The target is OMM_06521, a protein of the UPF0102 family from Desulfobacterales. The site considered here runs from the end of a helix into the neighbouring strand and takes in nearby loops. The binder is a nanobody, numbered sequentially along its chain. All structures and binding effects described here are computed, and none has been measured.

Target sequence: MKDKRHQLGKDSETLAVNYLLENGYTIIQRNFRTKGGEIDIIARENNTLVFVEVKSRTSTRYGHALQSLTHRQKKRLTKTALMYLHQHQMKNQSARFDVVAIQKKQYTGTDIRLIKNAFEIMS

Starting nanobody: QVQLVETGGGLVQPGGSLKLSCAASGSTISSYYVGWYRQAPGKQRELVATMHKDRIRYSEDSVKGRFTISRDNAKNTVYLQMNSLKPEDTAVYYCNAQRVSYDIENYWGQGTQVTVSS

Backbone model:
């Protein structure tokens, strides 16, 4: 019983991982962290390296919480992704950012959307 | 740890059929996301089909009408039945098994060559 409660803090990431797997992605790494930022999931679709941000909300009144990533968020994610590529010596690796948007609703279940190529890595 | 071995590739004429097998050892794969991928010379490796429990996904409609992914849990084996083969299906076909928990388990076979030519 207590194991399910420890898993609740990762429910959205787990939903995203399973959704990506069902859509033909393979998962390389989770929770890649640097001093300047974190990438939730690193995956591969065919030969393209995909950095994935997971956005999750339960019935929110805050509009920007449901909206696209801000410029600052994109900049931080780009720096973190470039650090990953540098650390793994992947200068010529095709790469992009995807977003998995998860909307949890109290009585109607969970909506999951995969937004491919949500923004390009700025290099 | 899981080892995957593909068999069943070969040379076939256009319009022919092949059945690929992916035998898994080291662990049962019933809980894994399993799939077939292919890579033609000079091209990217691409998805062909995936399966998890009863959920099946094909990469495109033309593959869906010609190819069928299936599994036999008693034999710990995944299959790809390929019908109405075309020259553009020529590729190395790879089996993949993946399960994500605390660790990321991601296993690939070494592949089997399928060649479709007249």
């Amino acid at each position: 019983m207590k194991d399910k409660r420890h898993q609740l803090g990762k429910d959205s990431e787990t939903l995203a991982v399973n959704y990506l797997l069902e859509n033909g992605y393979t998962i390389i790494q989770r929770n890649f962290r640097t001093k300047g930022g974190e990438i939730d999931i690193i995956a591969r679709e065919n030969n393209t390296l995909v950095f994935v941000e997971v956005k999750s909300r339960t019935s929110t009144r805050y509009g920007h919480a449901l909206q696209s990533l801000t410029h600052r968020q994109k900049k931080r994610l780009t720096k973190t992704a470039l650090m990953y590529l540098h650390q793994h010596q992947m200068k010529n690796q095709s790469a992009r950012f995807d977003v998995v948007a998860i909307q949890k609703k109290q009585y109607t279940g969970t909506d999951i959307r995969l937004i491919k190529n949500a923004f390009e890595i700025m290099s | 740890q899981v080892q995957l071995v593909e068999t069943g590739g070969g040379l076939v004429q256009p319009g022919g059929s092949l059945k690929l097998s992916c035998a898994a050892s080291g662990s049962t794969i019933s809980s894994y996301y399993v799939g077939w991928y292919r890579q033609a010379p000079g091209k990217q490796r691409e998805l062909v089909a995936t399966m998890h429990k009863d959920r099946i996904r094909y990469s495109e409609d033309s593959v869906k009408g010609r190819f069928t992914i299936s599994r036999d849990n008693a034999k710990n084996t995944v299959y790809l039945q390929m019908n109405s083969l075309k020259p553009e299906d020529t590729a190395v076909y790879y089996c993949n098994a993946q399960r994500v928990s605390y660790d990321i388990e991601n296993y690939w076979g070494q592949g089997t060559q399928v060649t479709v030519s007249s």

In the starting model, the binder's Tyr33 (CDR1) rests on the target's helix at Asn18, Leu21 and Glu22, while Arg55 and Arg57 (CDR2) meet Glu22 and Asn23. CDR3 spans the helix and the strand from Thr26 to Arg30. In the binder's framework, Tyr37, Gln44 and Leu47 reach the target's Gly24, Asn47 and Asn46, respectively. Every substitution is made in the binder, and each variant is compared with the baseline, the best design up to that point.

With p.Arg55Lys + p.Asn96Arg + p.Asn106Ser, the binder is expected to bind less tightly. In the baseline, Arg55 forms a salt bridge with the target's Glu22, and the two CDR3 asparagines graze the target's strand. Lysine keeps the charge but has a different reach and fewer hydrogen-bond donors. The variant cannot be placed reliably on the target, and the loss cannot be assigned to any one substitution.

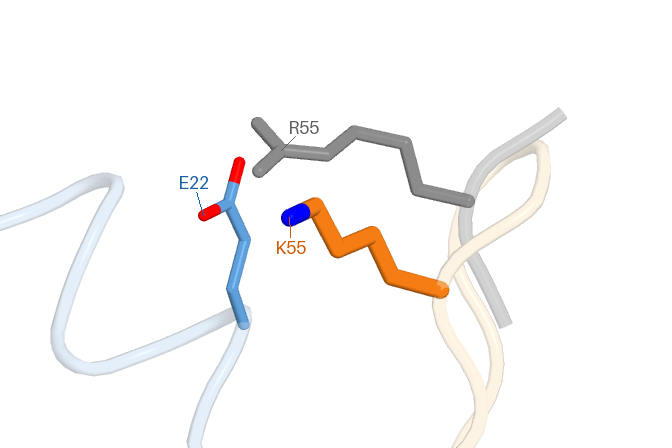
The site of p.Arg55Lys beside Glu22, with the old side chain in gray, the new one in orange and the target in blue. Dashes in these pictures mark polar contacts in a single prediction; the text counts only contacts that most of the models share.

Once p.Arg57Glu is introduced, binding is expected to decrease relative to the baseline. Arg57 lies against the target's Asn23. The variant's own contacts are uncertain, but a negative charge so near the target's Glu22 may be unfavorable.

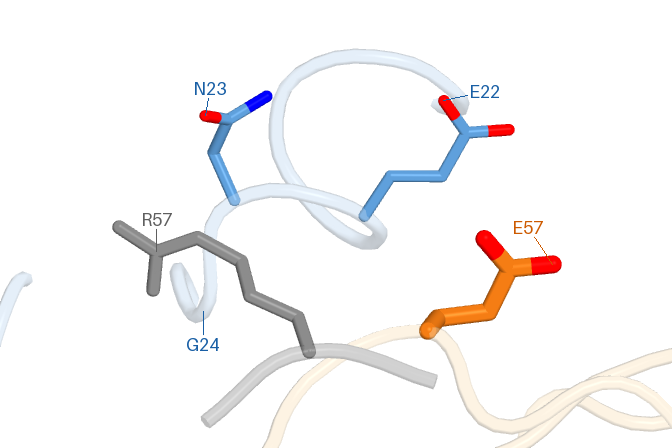
The p.Arg57Glu substitution with target residues Glu22, Asn23 and Gly24.

According to the prediction, p.Val100Tyr makes the binder worse at holding the target. Val100 of CDR3 sits against the target's Val17, Leu21, Ile27 and Arg30, a largely hydrophobic patch between helix and strand. No dependable pose emerges with tyrosine, whose ring may be too large for this space.

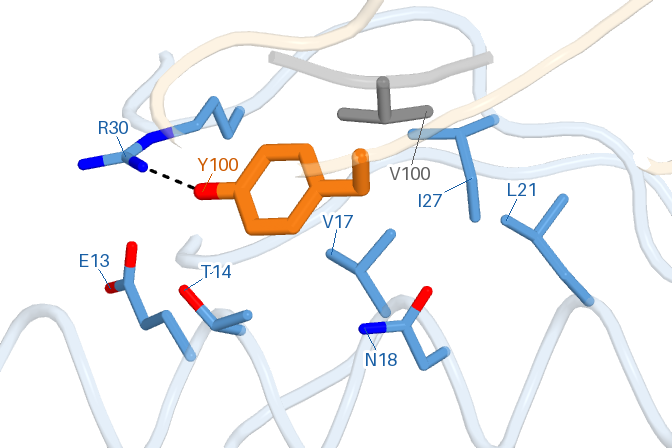
The p.Val100Tyr substitution among target residues including Val17, Leu21, Ile27 and Arg30.

Predicted binding by p.Tyr33Ala + p.Gln98Leu + p.Ser101Gly trails that of the baseline. Alanine removes the ring that covers the target's helix. In CDR3, leucine cannot supply the side-chain hydrogen bonding of Gln98, which contacts the backbone of the target's Ile27. Glycine may loosen the loop where the backbone of Ser101 bonds to the target's Arg30. Any of these could contribute, and the variant's placement is unresolved.

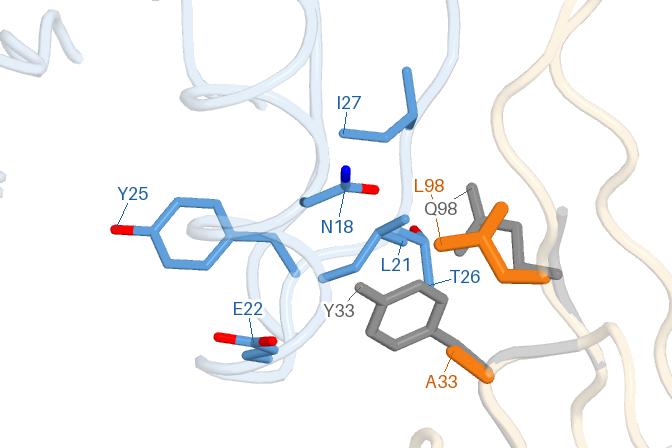
The p.Gln98Leu and p.Tyr33Ala substitutions, laid onto the baseline pose, near target residues including Leu21, Glu22 and Ile27.

With p.Val100Ile, the binder is expected to bind less tightly. Isoleucine is only a methylene larger than valine, yet the model no longer settles on a position against the target. Together with the tyrosine result, this suggests that the patch around the target's Leu21 and Ile27 has little spare room.

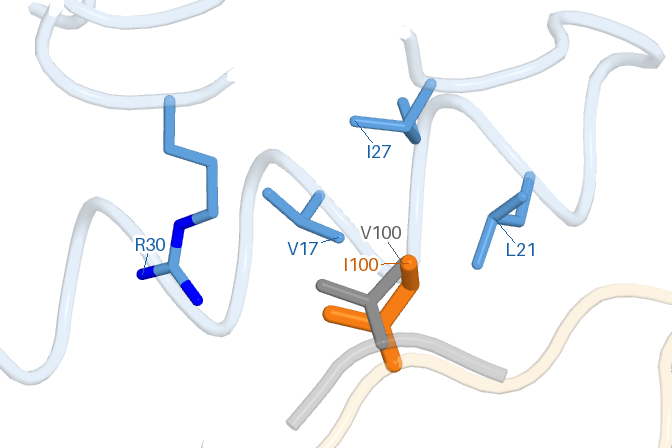
The p.Val100Ile substitution with target residues Val17, Leu21, Ile27 and Arg30.

For p.Ser101Leu, binding is expected to stay about level with the baseline. Both residues bond to the target's Arg30 through their backbone, which probably explains why the side chain matters little here. Serine is retained.

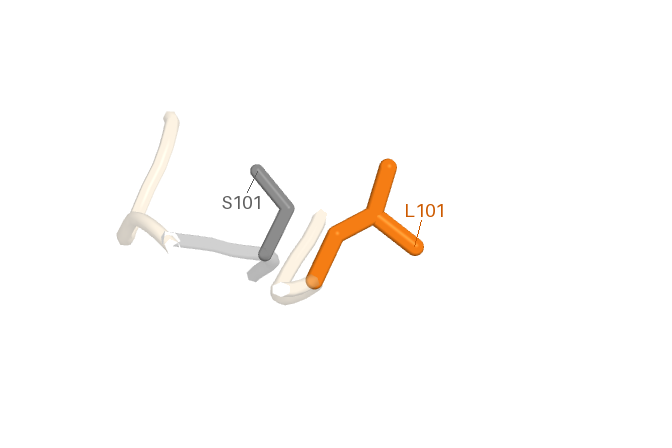
The p.Ser101Leu substitution, with no target residue near enough to be drawn.

The prediction is that p.Tyr33Leu + p.Thr50Gly + p.Ile104Val makes the binder worse at holding the target. In the baseline, Thr50 of CDR2 brushes the target's Glu22 and Gly24, and Ile104 of CDR3 lies on Ile27, Gln29 and Arg30. Each substitution shrinks a side chain, so lost packing is a plausible cause, although there is no trustworthy pose to confirm it.

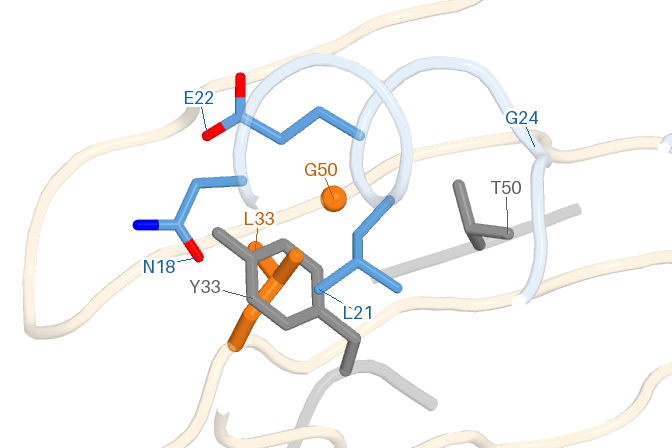
The p.Tyr33Leu and p.Thr50Gly substitutions with target residues Asn18, Leu21, Glu22 and Gly24.

Modelled binding by p.Tyr33Lys falls short of the baseline. A flexible chain ending in an amine replaces the flat ring on the target's helix, and the resulting contacts cannot be established. A positive charge near the target's Glu22 appears insufficient to make up for the ring.

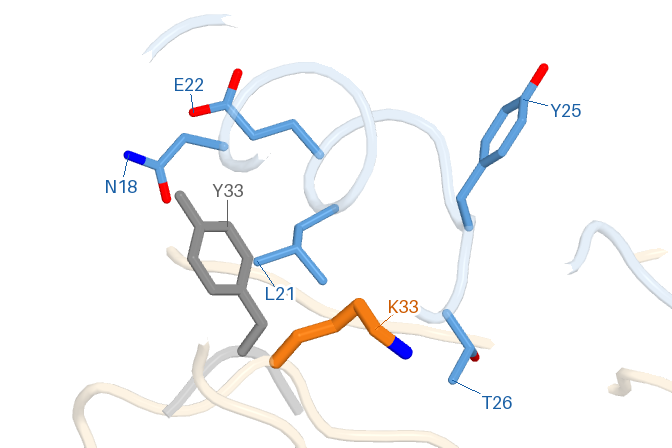
The p.Tyr33Lys substitution with target residues Asn18, Leu21, Glu22, Tyr25 and Thr26.

With p.Arg57Pro, the binder is expected to bind less tightly. Proline lacks the long side chain that reaches the target's Asn23, and it also constrains the backbone. Either could account for a variant that finds no convincing position on the target.

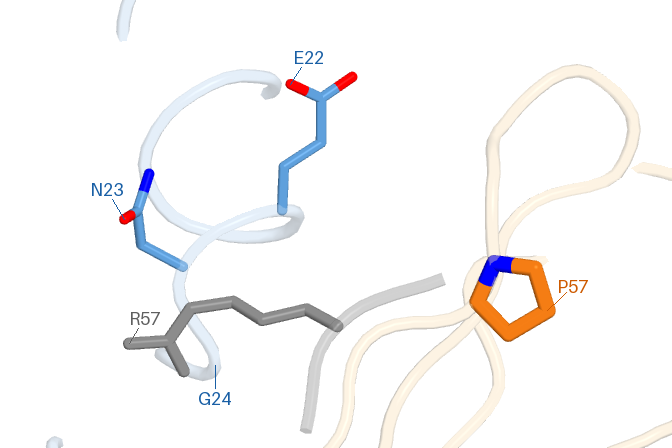
The p.Arg57Pro substitution, laid onto the baseline pose, with target residues Glu22, Asn23 and Gly24.

Once p.Thr50Val is made, binding is expected to increase relative to the baseline. Valine has nearly the shape of threonine, with a methyl in place of the hydroxyl. Contact remains light, shifting from the target's Glu22 and Gly24 to Leu21 and Glu22. A nonpolar group may suit the edge of Leu21, though such slight contact explains little. This variant becomes the baseline.

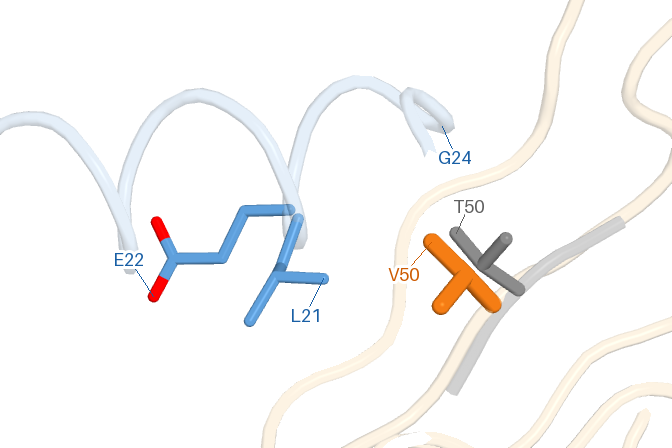
The p.Thr50Val substitution with target residues Leu21, Glu22 and Gly24.

According to the prediction, p.Val50Tyr + p.Arg57Asn + p.Asn106His makes the binder far worse at holding the target. Tyrosine may crowd the helix end that Val50 only skims. Asparagine is much shorter than Arg57, which in this baseline also hydrogen-bonds to the target's Asn23. Histidine adds bulk beside the target's Thr26 and Ile27. The pose is uncertain, and the individual effects cannot be separated.

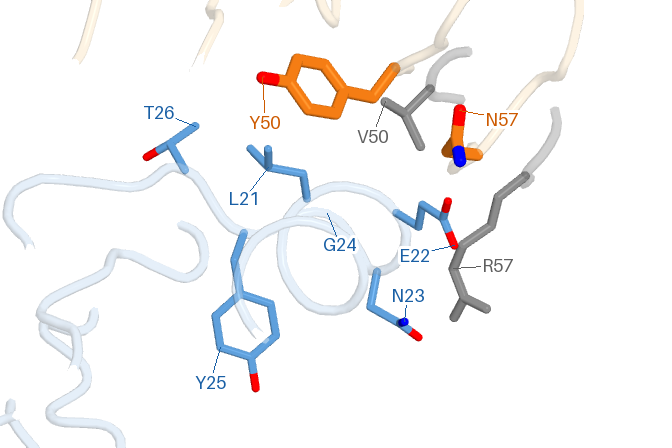
The p.Arg57Asn and p.Val50Tyr substitutions beside the target's segment from Leu21 to Thr26.

Predicted binding by p.His52Phe + p.Arg57Lys + p.Ser101Asp surpasses that of the baseline. Neither histidine nor phenylalanine at CDR2 position 52 makes a lasting contact with the target. Lys57 still lies on the target's Asn23 but loses the hydrogen bond, and Asp101 keeps the backbone bond to Arg30. These contacts do not explain the gain. All three substitutions are carried forward together.

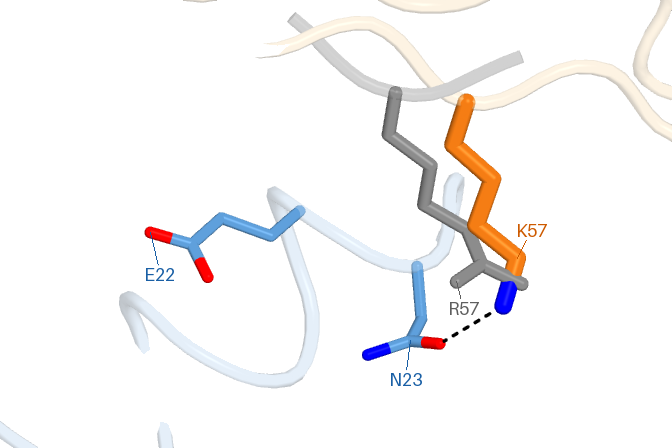
The p.Arg57Lys substitution with target residues Glu22 and Asn23.

With p.Gln98Asn, the binder is expected to bind far less tightly. Here Gln98 rests on the target's Leu21 and Thr26 and hydrogen-bonds to the backbone of Tyr25 and Ile27. Asparagine offers the same amide on a chain one methylene shorter, and no reliable pose is found. The likely lesson is that the amide needs glutamine's length to reach the target's backbone.

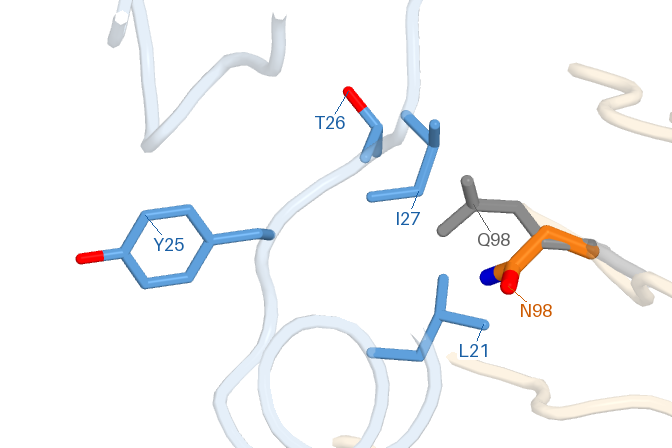
The p.Gln98Asn substitution, laid onto the baseline pose, with target residues Leu21, Tyr25, Thr26 and Ile27.

When p.Tyr33Arg is introduced, binding is expected to increase relative to the baseline. Tyr33 hydrogen-bonds to the target's Asn18 and covers Leu21 and Glu22. Arg33 keeps contact with Leu21 and bonds instead to the backbone of Leu21, Gly24 and Tyr25. Its guanidinium can donate to several carbonyls at a helix end, which may explain the contrast with lysine, although lysine was tested on an earlier baseline.

The surroundings also shift. The binder's Phe52 now lies on the target's Asn18, Leu21 and Glu22, much as Tyr33 did at the start. Meanwhile the binder's Arg55 loses its salt bridge to Glu22, Leu47 its contact with Gly24, and Gln98 its bond to Tyr25. This variant becomes the baseline.

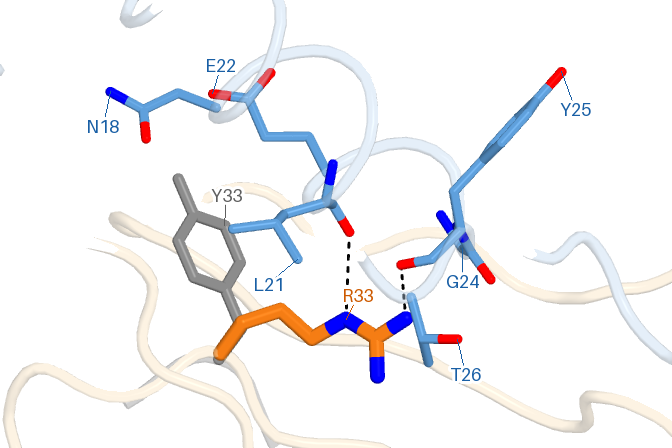
The p.Tyr33Arg substitution among target residues including Leu21, Gly24 and Tyr25.

According to the prediction, p.Glu105Asp makes the binder no better or worse at holding the target. Neither acidic residue at this CDR3 position engages the target consistently. The bond from the binder's Arg33 to the target's Gly24 disappears without evident cost. Glutamate is retained.

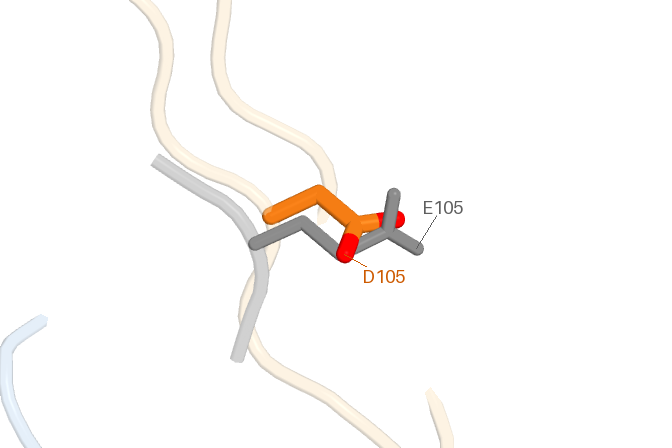
The p.Glu105Asp substitution, with no target residue within drawing range.

The best design overall carries p.Tyr33Arg + p.Thr50Val + p.His52Phe + p.Arg57Lys + p.Ser101Asp. It is predicted to bind far better than the starting nanobody, and its interface is modelled with moderate confidence.

Final nanobody: QVQLVETGGGLVQPGGSLKLSCAASGSTISSYRVGWYRQAPGKQRELVAVMFKDRIKYSEDSVKGRFTISRDNAKNTVYLQMNSLKPEDTAVYYCNAQRVDYDIENYWGQGTQVTVSS

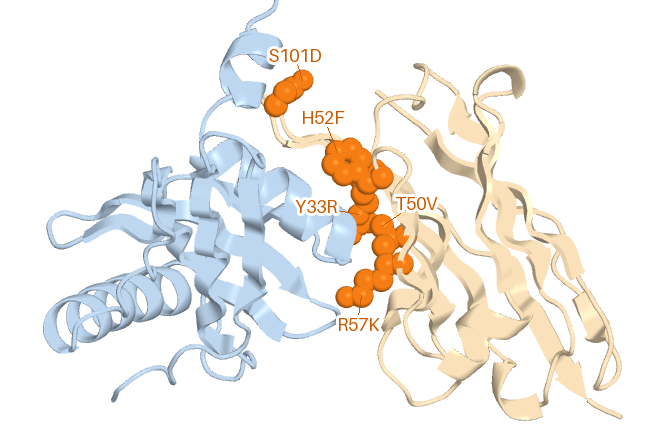
The final complex, with the target in pale blue, the binder in pale orange and the side chains that differ from the start as orange spheres.

Against this target, the predictions favor a binder that surrounds Leu21 and hydrogen-bonds to the backbone just beyond it. On the binder, this means arginine at position 33 for the helix end, glutamine at 98 for the backbone of Ile27, and a compact valine at 100 against Val17, Leu21 and Ile27. Valine is also preferred to threonine at 50. In the final model, the binder's Phe52 covers the helix, Ile104 covers the strand, and Gln44 and Leu47 hold the loop at the target's Asn46 and Asn47, though none of these is tested alone.

Long basic side chains at binder positions 55 and 57 lie against the target's Glu22 and Asn23. Lys57 hydrogen-bonds to Asn23 in the final model, but it also comes close to the like charge of the target's Lys116. Positions 101 and 105 tolerate the single substitutions tried. The predictions argue against enlarging position 100, shortening 98, placing lysine at 33, or putting glutamate or proline at 57.